User: Here is the target, a nucleotidyltransferase domain-containing protein from Phycicoccus, or possibly one domain of it: MSARFRARRQQALKVIEHARRWAAGQGDVRACVVVGSYAYNAPRMGSDVDIIIVTEERARYLHDLEFAAGIAPKARLIRSEEWGALTERRVRLPSGLIVEFGIVDPSWCSLPLDPGTEQVLGRACWVLHDDGSVAAALESLPMPPRHPAAGVYGDHLPTGSARGGGGVEPAVASREGSSL

And here is the starting design, a 68-residue minibinder: MSEPITYEEYRAAFRRAAAAVARGEPPSPEDIEILERALRDRGPEFRKKPNFNPYGFRKLQKEIARLR

Here is the predicted structure of the unmutated complex.
Amino acid sequence: MSARFRARRQQALKVIEHARRWAAGQGDVRACVVVGSYAYNAPRMGSDVDIIIVTEERARYLHDLEFAAGIAPKARLIRSEEWGALTERRVRLPSGLIVEFGIVDPSWCSLPLDPGTEQVLGRACWVLHDDGSVAAALESLPMPPRHPAAGVYGDHLPTGSARGGGGVEPAVASREGSSL
Amino acid sequence: MSEPITYEEYRAAFRRAAAAVARGEPPSPEDIEILERALRDRGPEFRKKPNFNPYGFRKLQKEIARLR
Repeated sequence: MSARFRARRQQALKVIEHARRWAAGQGDVRACVVVGSYAYNAPRMGSDVDIIIVTEERARYLHDLEFAAGIAPKARLIRSEEWGALTERRVRLPSGLIVEFGIVDPSWCSLPLDPGTEQVLGRACWVLHDDGSVAAALESLPMPPRHPAAGVYGDHLPTGSARGGGGVEPAVASREGSSL
Repeated sequence: MSEPITYEEYRAAFRRAAAAVARGEPPSPEDIEILERALRDRGPEFRKKPNFNPYGFRKLQKEIARLR
């Protein structure tokens, strides 16, 4: 792995940890999850960090980037787009890292899940914060997702094989049947 | 005007497409057309689904692009 990509991956992990801490402090946030290639441990240099925020107060997230100041500092908005129940807020950090926020209300987790939600969560899900609604959604899936690294991980984090001891939180959250 | 894709047609096509991608194969052109029409045309059944998530198809398309 190149030094440039290692640095990019470390920056993405910092964004993810910032999102975890931020979500725990927000009274309106019912869940915050990473999806996409960082969740299934196949990021590339150009990969974005995909973060879903399940909130009872969507308006907090739609009209500026103040919510993102603690997650993705100095980010600039690239695109805001509506996708049914989800509003995409796509931003770029000064380093060039892309972070894509998906802003949804709690109905996004409502059972039965939309097949698009089944795909996103079933592919891989790194739970950062959850009041139980994402866990219930994951339990409703017809099969455990086929995680690209599920048979290879052992006890490593989705973000790197060299980090076996430091990866407990994300691996626990995104690995079905292994532990909490 | 054309007849809208039903939610059940969308659901079935999405699951078939996702299964193909999970096998490392491109989805059938027929299933892709169903999904694209569902996103574009949206009928009464979709308005009853507050959790309708067309964003999931965008993510699936990114995975399809990686197969090439």

Where do they meet?

Reply: All the structures and binding effects here come from computer models, and none is an experimental measurement. The binder's first helix lies against the target's stretch from Asp114 to Gln119. A binder loop leads into the fourth helix, which faces the target's Trp83, Leu86 and Val120, the acidic Asp48, Asp50, Glu88 and Glu100, and farther along, Tyr40, Arg44 and Arg123. The starting design is our current lead.

User: Is mutating the binder's Arg58 to Asn likely to harm binding?

Reply: Yes, it is predicted to be harmful. Arg58, in the fourth helix, rests against the target's Trp83 and forms salt bridges with Glu88 and Glu100. Asn keeps the Trp83 contact but is short and uncharged, so the bridges go. Escaping the like charges of the target's nearby Arg79 and Arg90 apparently does not make up for that.

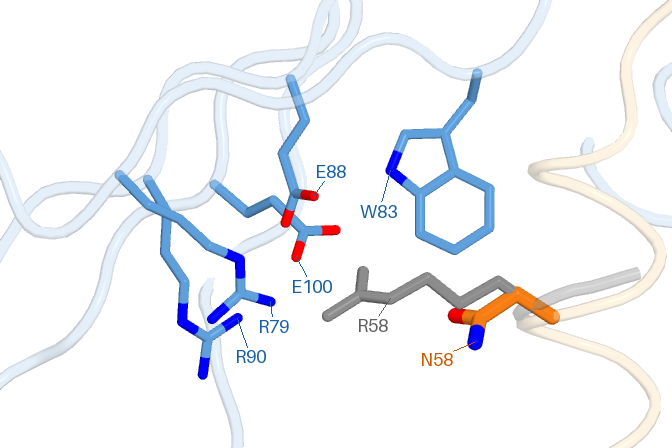
Arg58 to Asn near the target's Arg79, Trp83, Glu88, Arg90 and Glu100, with the old side chain gray, the new one orange and target residues blue. Each close-up shows one of several predicted models, with close polar atoms joined by dashes; the text goes by what most predictions agree on, which may be fewer bonds.

User: Does the Tyr7 to Leu variant bind more tightly or more loosely than the current lead?

Reply: Far more loosely, the model predicts. Tyr7, in the first helix, hydrogen bonds to the target's Asp114. Leu has no hydroxyl to offer and makes no lasting contact, and the binder's Tyr10 also comes off the target's Pro115. The binder's Arg11 picks up a salt bridge to Asp114, but that seems a poor substitute.

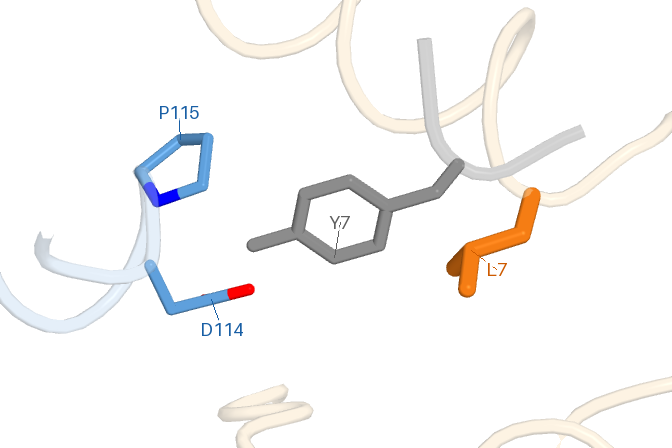
Tyr7 to Leu, with the target's Asp114 and Pro115.

User: Does Arg58 to Lys hurt binding?

Reply: No, it is predicted to help, and this variant becomes the current lead. Lys keeps the salt bridges to the target's Glu88 and Glu100 and the packing on Trp83. Together with the Asn result, that suggests this position needs a positive charge on a long side chain. The contacts do not show why Lys beats Arg, though its smaller charged tip may fit more easily beside the target's Arg79 and Arg90.

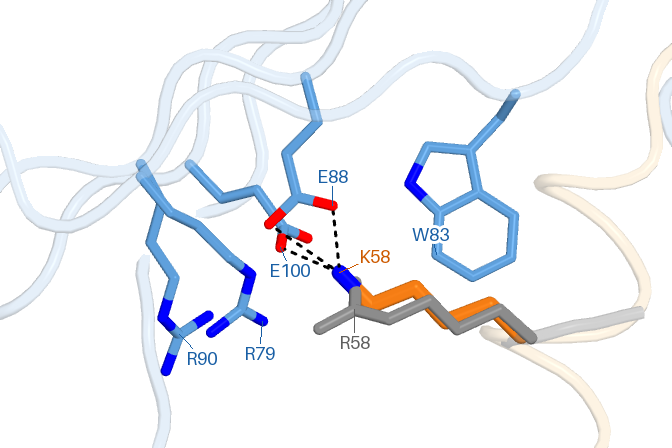
Arg58 to Lys among the target's Arg79, Trp83, Glu88, Arg90 and Glu100.

User: Do Arg47 to Glu and Pro50 to Tyr together hold the target more firmly?

Reply: No, about as firmly in the predictions, so neither is kept. Position 47, in the third helix, has no stable contact with either charge. Pro50, in the loop, only grazes the target's Ala85 and Ser107. Tyr50 hydrogen bonds to Ser107 through its backbone, which requires no aromatic ring.

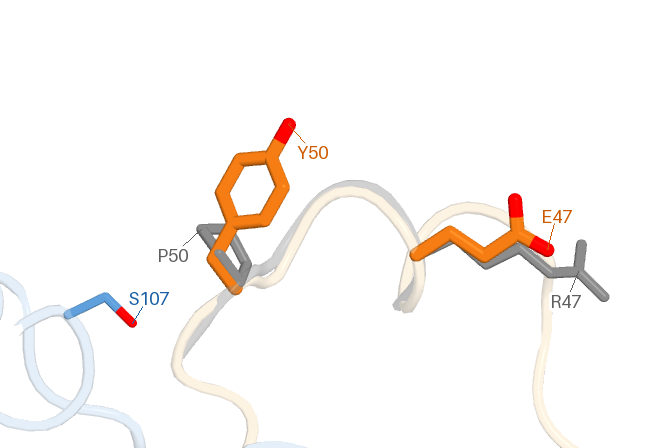
Pro50 to Tyr and Arg47 to Glu, with the target's Ser107.

User: Would the Tyr10 to Lys variant outcompete the current lead for the target?

Reply: No, it is predicted to lose by a wide margin. Tyr10, in the first helix, hydrogen bonds to the target's Asp114 and packs against Asp114 and Pro115. Lys might seem a natural partner for an aspartate, yet it makes no steady contact. The binder's Tyr7 also loses its bond to Asp114, and Asn51 its bonds to the target backbone at Ser110 and Pro112. A few contacts form elsewhere, but the ring appears important for seating both helix and loop.

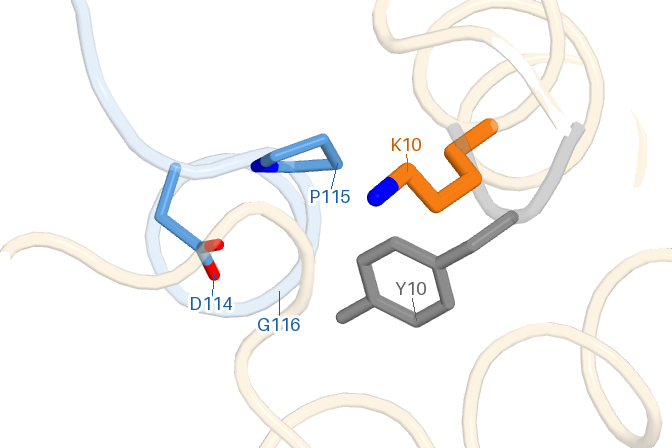
Tyr10 to Lys beside the target's Asp114, Pro115 and Gly116.

User: Should I expect Arg42 to Asn with Arg47 to Glu to leave binding intact, or change it?

Reply: Expect it to stay intact, and the lead with it. Arg42, in a loop, merely brushes the target's Glu82 and Gly84, so little is lost when Asn falls out of contact. Position 47 again stays clear of the target.

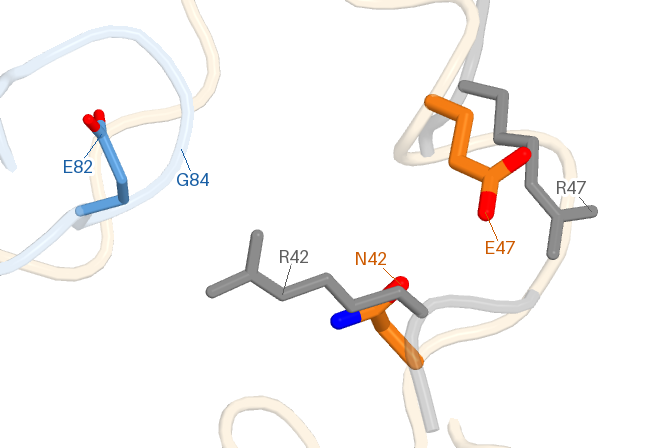
Arg42 to Asn and Arg47 to Glu, with the target's Glu82 and Gly84.

User: Is Arg42 to Asn with Leu60 to Pro likely to be harmful?

Reply: Yes, predicted binding is far worse, and the model cannot place the binder with confidence, so there are no new contacts to read. Leu60 sits within the fourth helix and packs against the target's Gln119. Since Asn42 is tolerated in the previous variant, proline is the likelier cause: it lacks the backbone NH a helix needs and could distort this heavily used one.

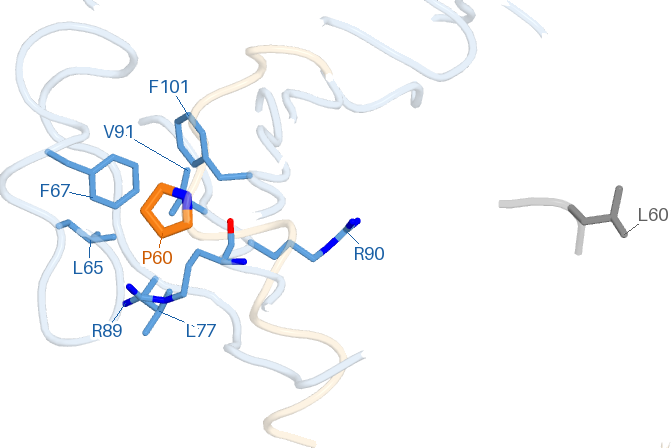
Leu60 to Pro, with the variant laid onto the earlier design's pose and the target's Leu65, Phe67, Leu77, Arg89, Arg90, Val91 and Phe101 drawn.

User: With Pro50 to Gly and Lys59 to Met, is binding tighter or looser?

Reply: Neither; it is modelled as about the same, and the lead stands. Gly50 makes the same backbone bond to the target's Ser107 as Tyr does. Lys59, in the fourth helix, forms salt bridges with the target's Asp50 and Glu100 and packs on Val120. Met gives up the bridges but packs on Asp50 and Val120, while the binder's Lys62 takes up a bridge to Asp50. That packing and the neighbor's help may offset the missing charge.

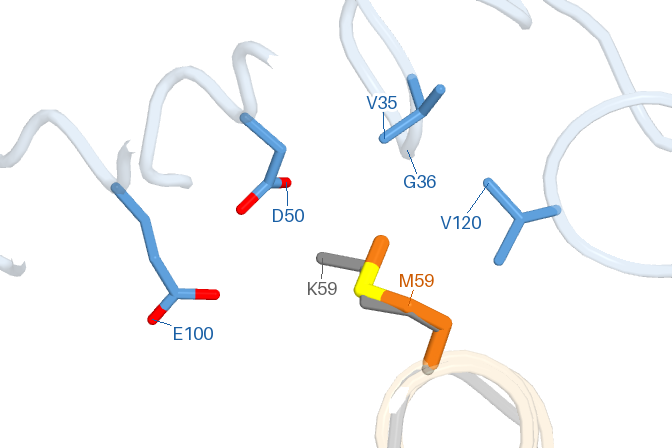
Lys59 to Met near the target's Val35, Gly36, Asp50, Glu100 and Val120.

User: Does Arg47 to Glu on its own hurt binding?

Reply: No, predicted binding is essentially unchanged, and the lead stays. Neither side chain engages the target, which probably explains why even a charge reversal matters so little.

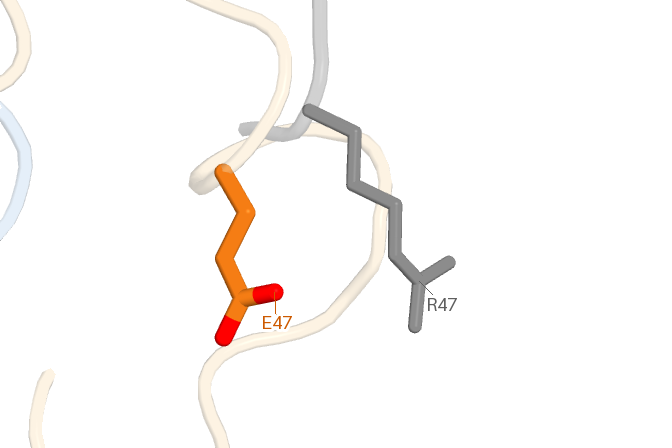
Arg47 to Glu, with no target residue close enough to draw.

User: Does Leu35 to Val with Arg47 to Glu hold the target more firmly?

Reply: Yes, more firmly by prediction, and both mutations enter the current lead. Glu47 alone is neutral, which points to Val35, at least in this pairing. Yet position 35, in the second helix, has no steady target contact before or after. Elsewhere, the binder's Tyr55 gains packing on the target's Val120, and Tyr10 loses its hydrogen bond to Asp114. A shift in the binder's internal packing is possible, but the contacts do not explain the gain.

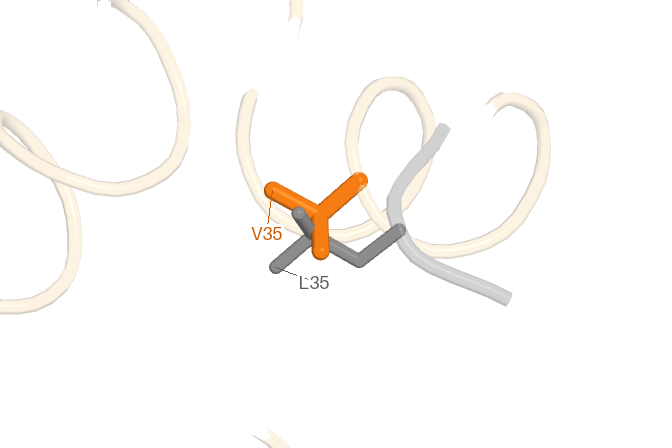
Leu35 to Val, with no target residue near enough to be shown.

User: Would a variant with Tyr7 to Arg and Glu63 to Trp outcompete the current lead?

Reply: No, it is expected to lose. Arg7, like Leu7, fails to hold the target's Asp114, although the binder's Tyr10 regains its bond there. Glu63, in the fourth helix, packs on the target's Tyr40 and Arg123 and forms a salt bridge with the latter; Trp keeps only the Arg123 packing. The earlier Leu result makes losing Tyr7 a plausible cause, but either mutation could contribute.

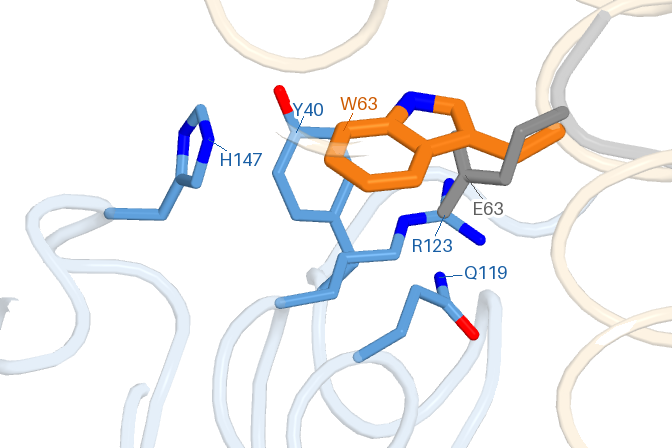
Glu63 to Trp near the target's Tyr40, Gln119, Arg123 and His147.

User: Should I expect Pro50 to Thr with Lys59 to Asn to change binding?

Reply: Yes, for the worse in the model, so the lead stands. Thr50 keeps the backbone bond to the target's Ser107 that Pro50 makes in the current lead. Asn59 still touches Val120 but loses the bridges to Asp50 and Glu100. The binder's Tyr55 also leaves Val120, and its Arg66 leaves the target's Ala42 and Arg44. Because the Met59 variant holds up without a charge, Asn may suffer from offering neither charge nor a long hydrophobic chain, though Thr50 cannot be excluded as a cause.

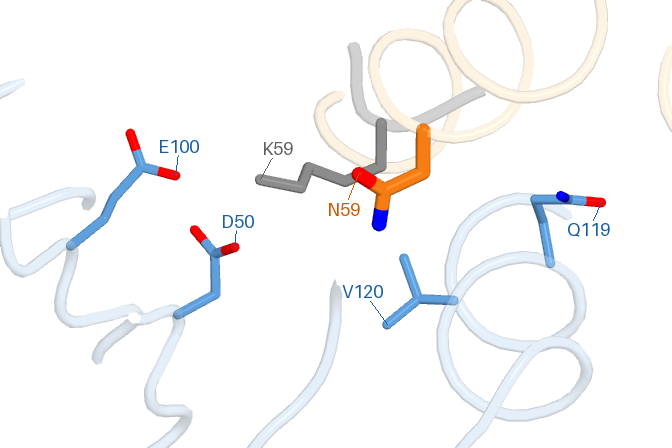
Lys59 to Asn beside the target's Asp50, Glu100, Gln119 and Val120.

User: Are Glu63 to Leu and Arg66 to His likely to be harmful together?

Reply: No, the pair is predicted to be neutral and is not kept. Leu63 loses the salt bridge but still packs on the target's Tyr40 and Arg123. Arg66, near the binder's end, hydrogen bonds to the backbone of the target's Ala42 and lies against the like-charged Arg44. His drops the Ala42 bond, avoids the repulsion and hydrogen bonds to Arg44 instead. Gains and losses may cancel.

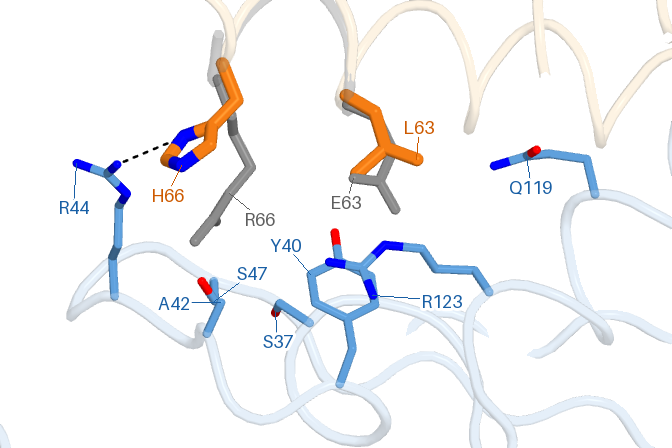
Glu63 to Leu and Arg66 to His, with the target's Ser37, Tyr40, Ala42, Arg44, Ser47, Gln119 and Arg123.

User: Does Pro54 to Ser with Glu63 to Leu bind more tightly or more loosely?

Reply: Computed binding is about equal, so the lead is unchanged. Pro54, at the start of the fourth helix, packs on the target's Trp83 and Gly84. Ser trades that for a backbone-to-backbone hydrogen bond with Trp83, while the binder's Asn53 and Lys59 lose some packing. Leu63 now touches only Arg123. A second neutral result without the salt bridge at 63 suggests that it is dispensable.

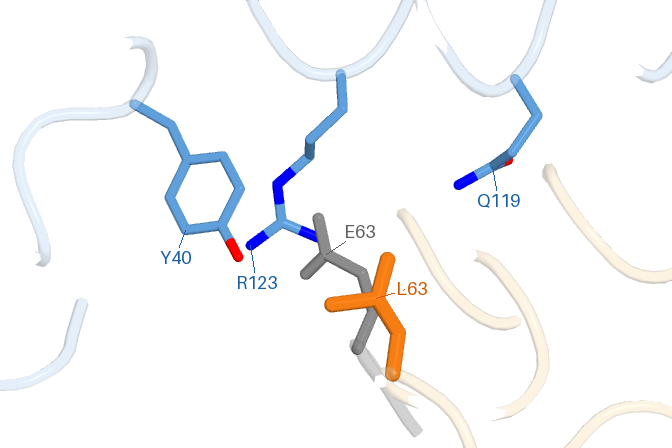
Glu63 to Leu next to the target's Tyr40, Gln119 and Arg123.

User: Does Tyr55 to Trp with Lys62 to Ile hurt binding?

Reply: No, the pair is predicted to help and becomes the current lead. Tyr55, in the fourth helix, packs on the target's Trp83, Leu86 and Val120 and hydrogen bonds to Glu100. Trp retains those interactions, and its larger ring also reaches Val35, Asp50 and Ile52. Ile62 makes no steady contact, giving up Lys62's salt bridge to the target's Asp48, but the binder's Lys59 takes that bridge over. Better filling of a largely hydrophobic pocket is a reasonable inference, though neither mutation is tested alone.

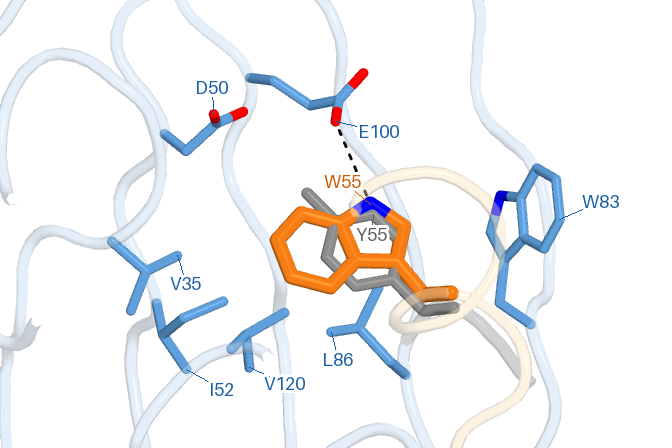
Tyr55 to Trp among the target's Val35, Asp50, Ile52, Trp83, Leu86, Glu100 and Val120.

User: Which design is best overall?

Reply: That last variant, which is predicted to bind far better than the starting design, with a confidently modelled interface. It carries Leu35 to Val, Arg47 to Glu, Tyr55 to Trp, Arg58 to Lys and Lys62 to Ile.

Its sequence is: MSEPITYEEYRAAFRRAAAAVARGEPPSPEDIEIVERALRDRGPEFEKKPNFNPWGFKKLQIEIARLR

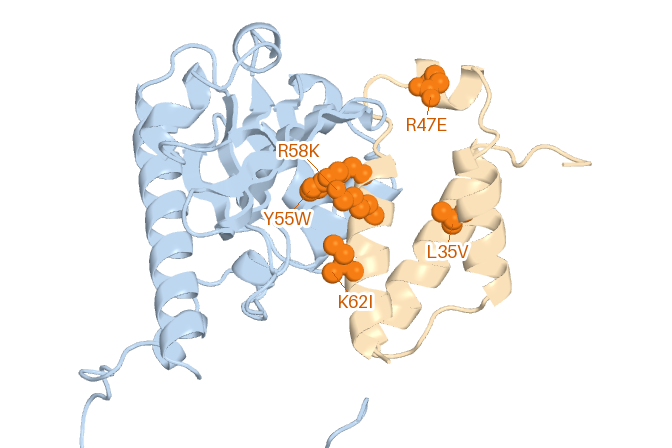
The whole final complex, with the target pale blue, the binder pale orange and side chains that differ from the start as orange spheres.

User: So what does this target want from a binder?

Reply: On the first helix, the predictions favor tyrosines at 7 and 10, against the target's Asp114 and Pro115. On the fourth, they favor a large aromatic with a hydrogen bond donor at 55, with Trp in the best design, and a positive charge at 58 for the target's Glu88 and Glu100, Lys over Arg. Position 59 seems to need a long side chain, with Lys reaching the target's acids and Met tolerated. The binder's Phe14 and its loop from Asn51 to Asn53 also make close contacts, but are never varied.

Away from the interface, Val is favored at 35 for unclear reasons, while 42, 47, 50, 54, 63 and 66 accept some substitutions in the combinations tried. The predictions argue against replacing either first-helix tyrosine, even with a positive charge aimed at Asp114, against a short neutral side chain at 58 and probably 59, and against proline in the middle of the fourth helix.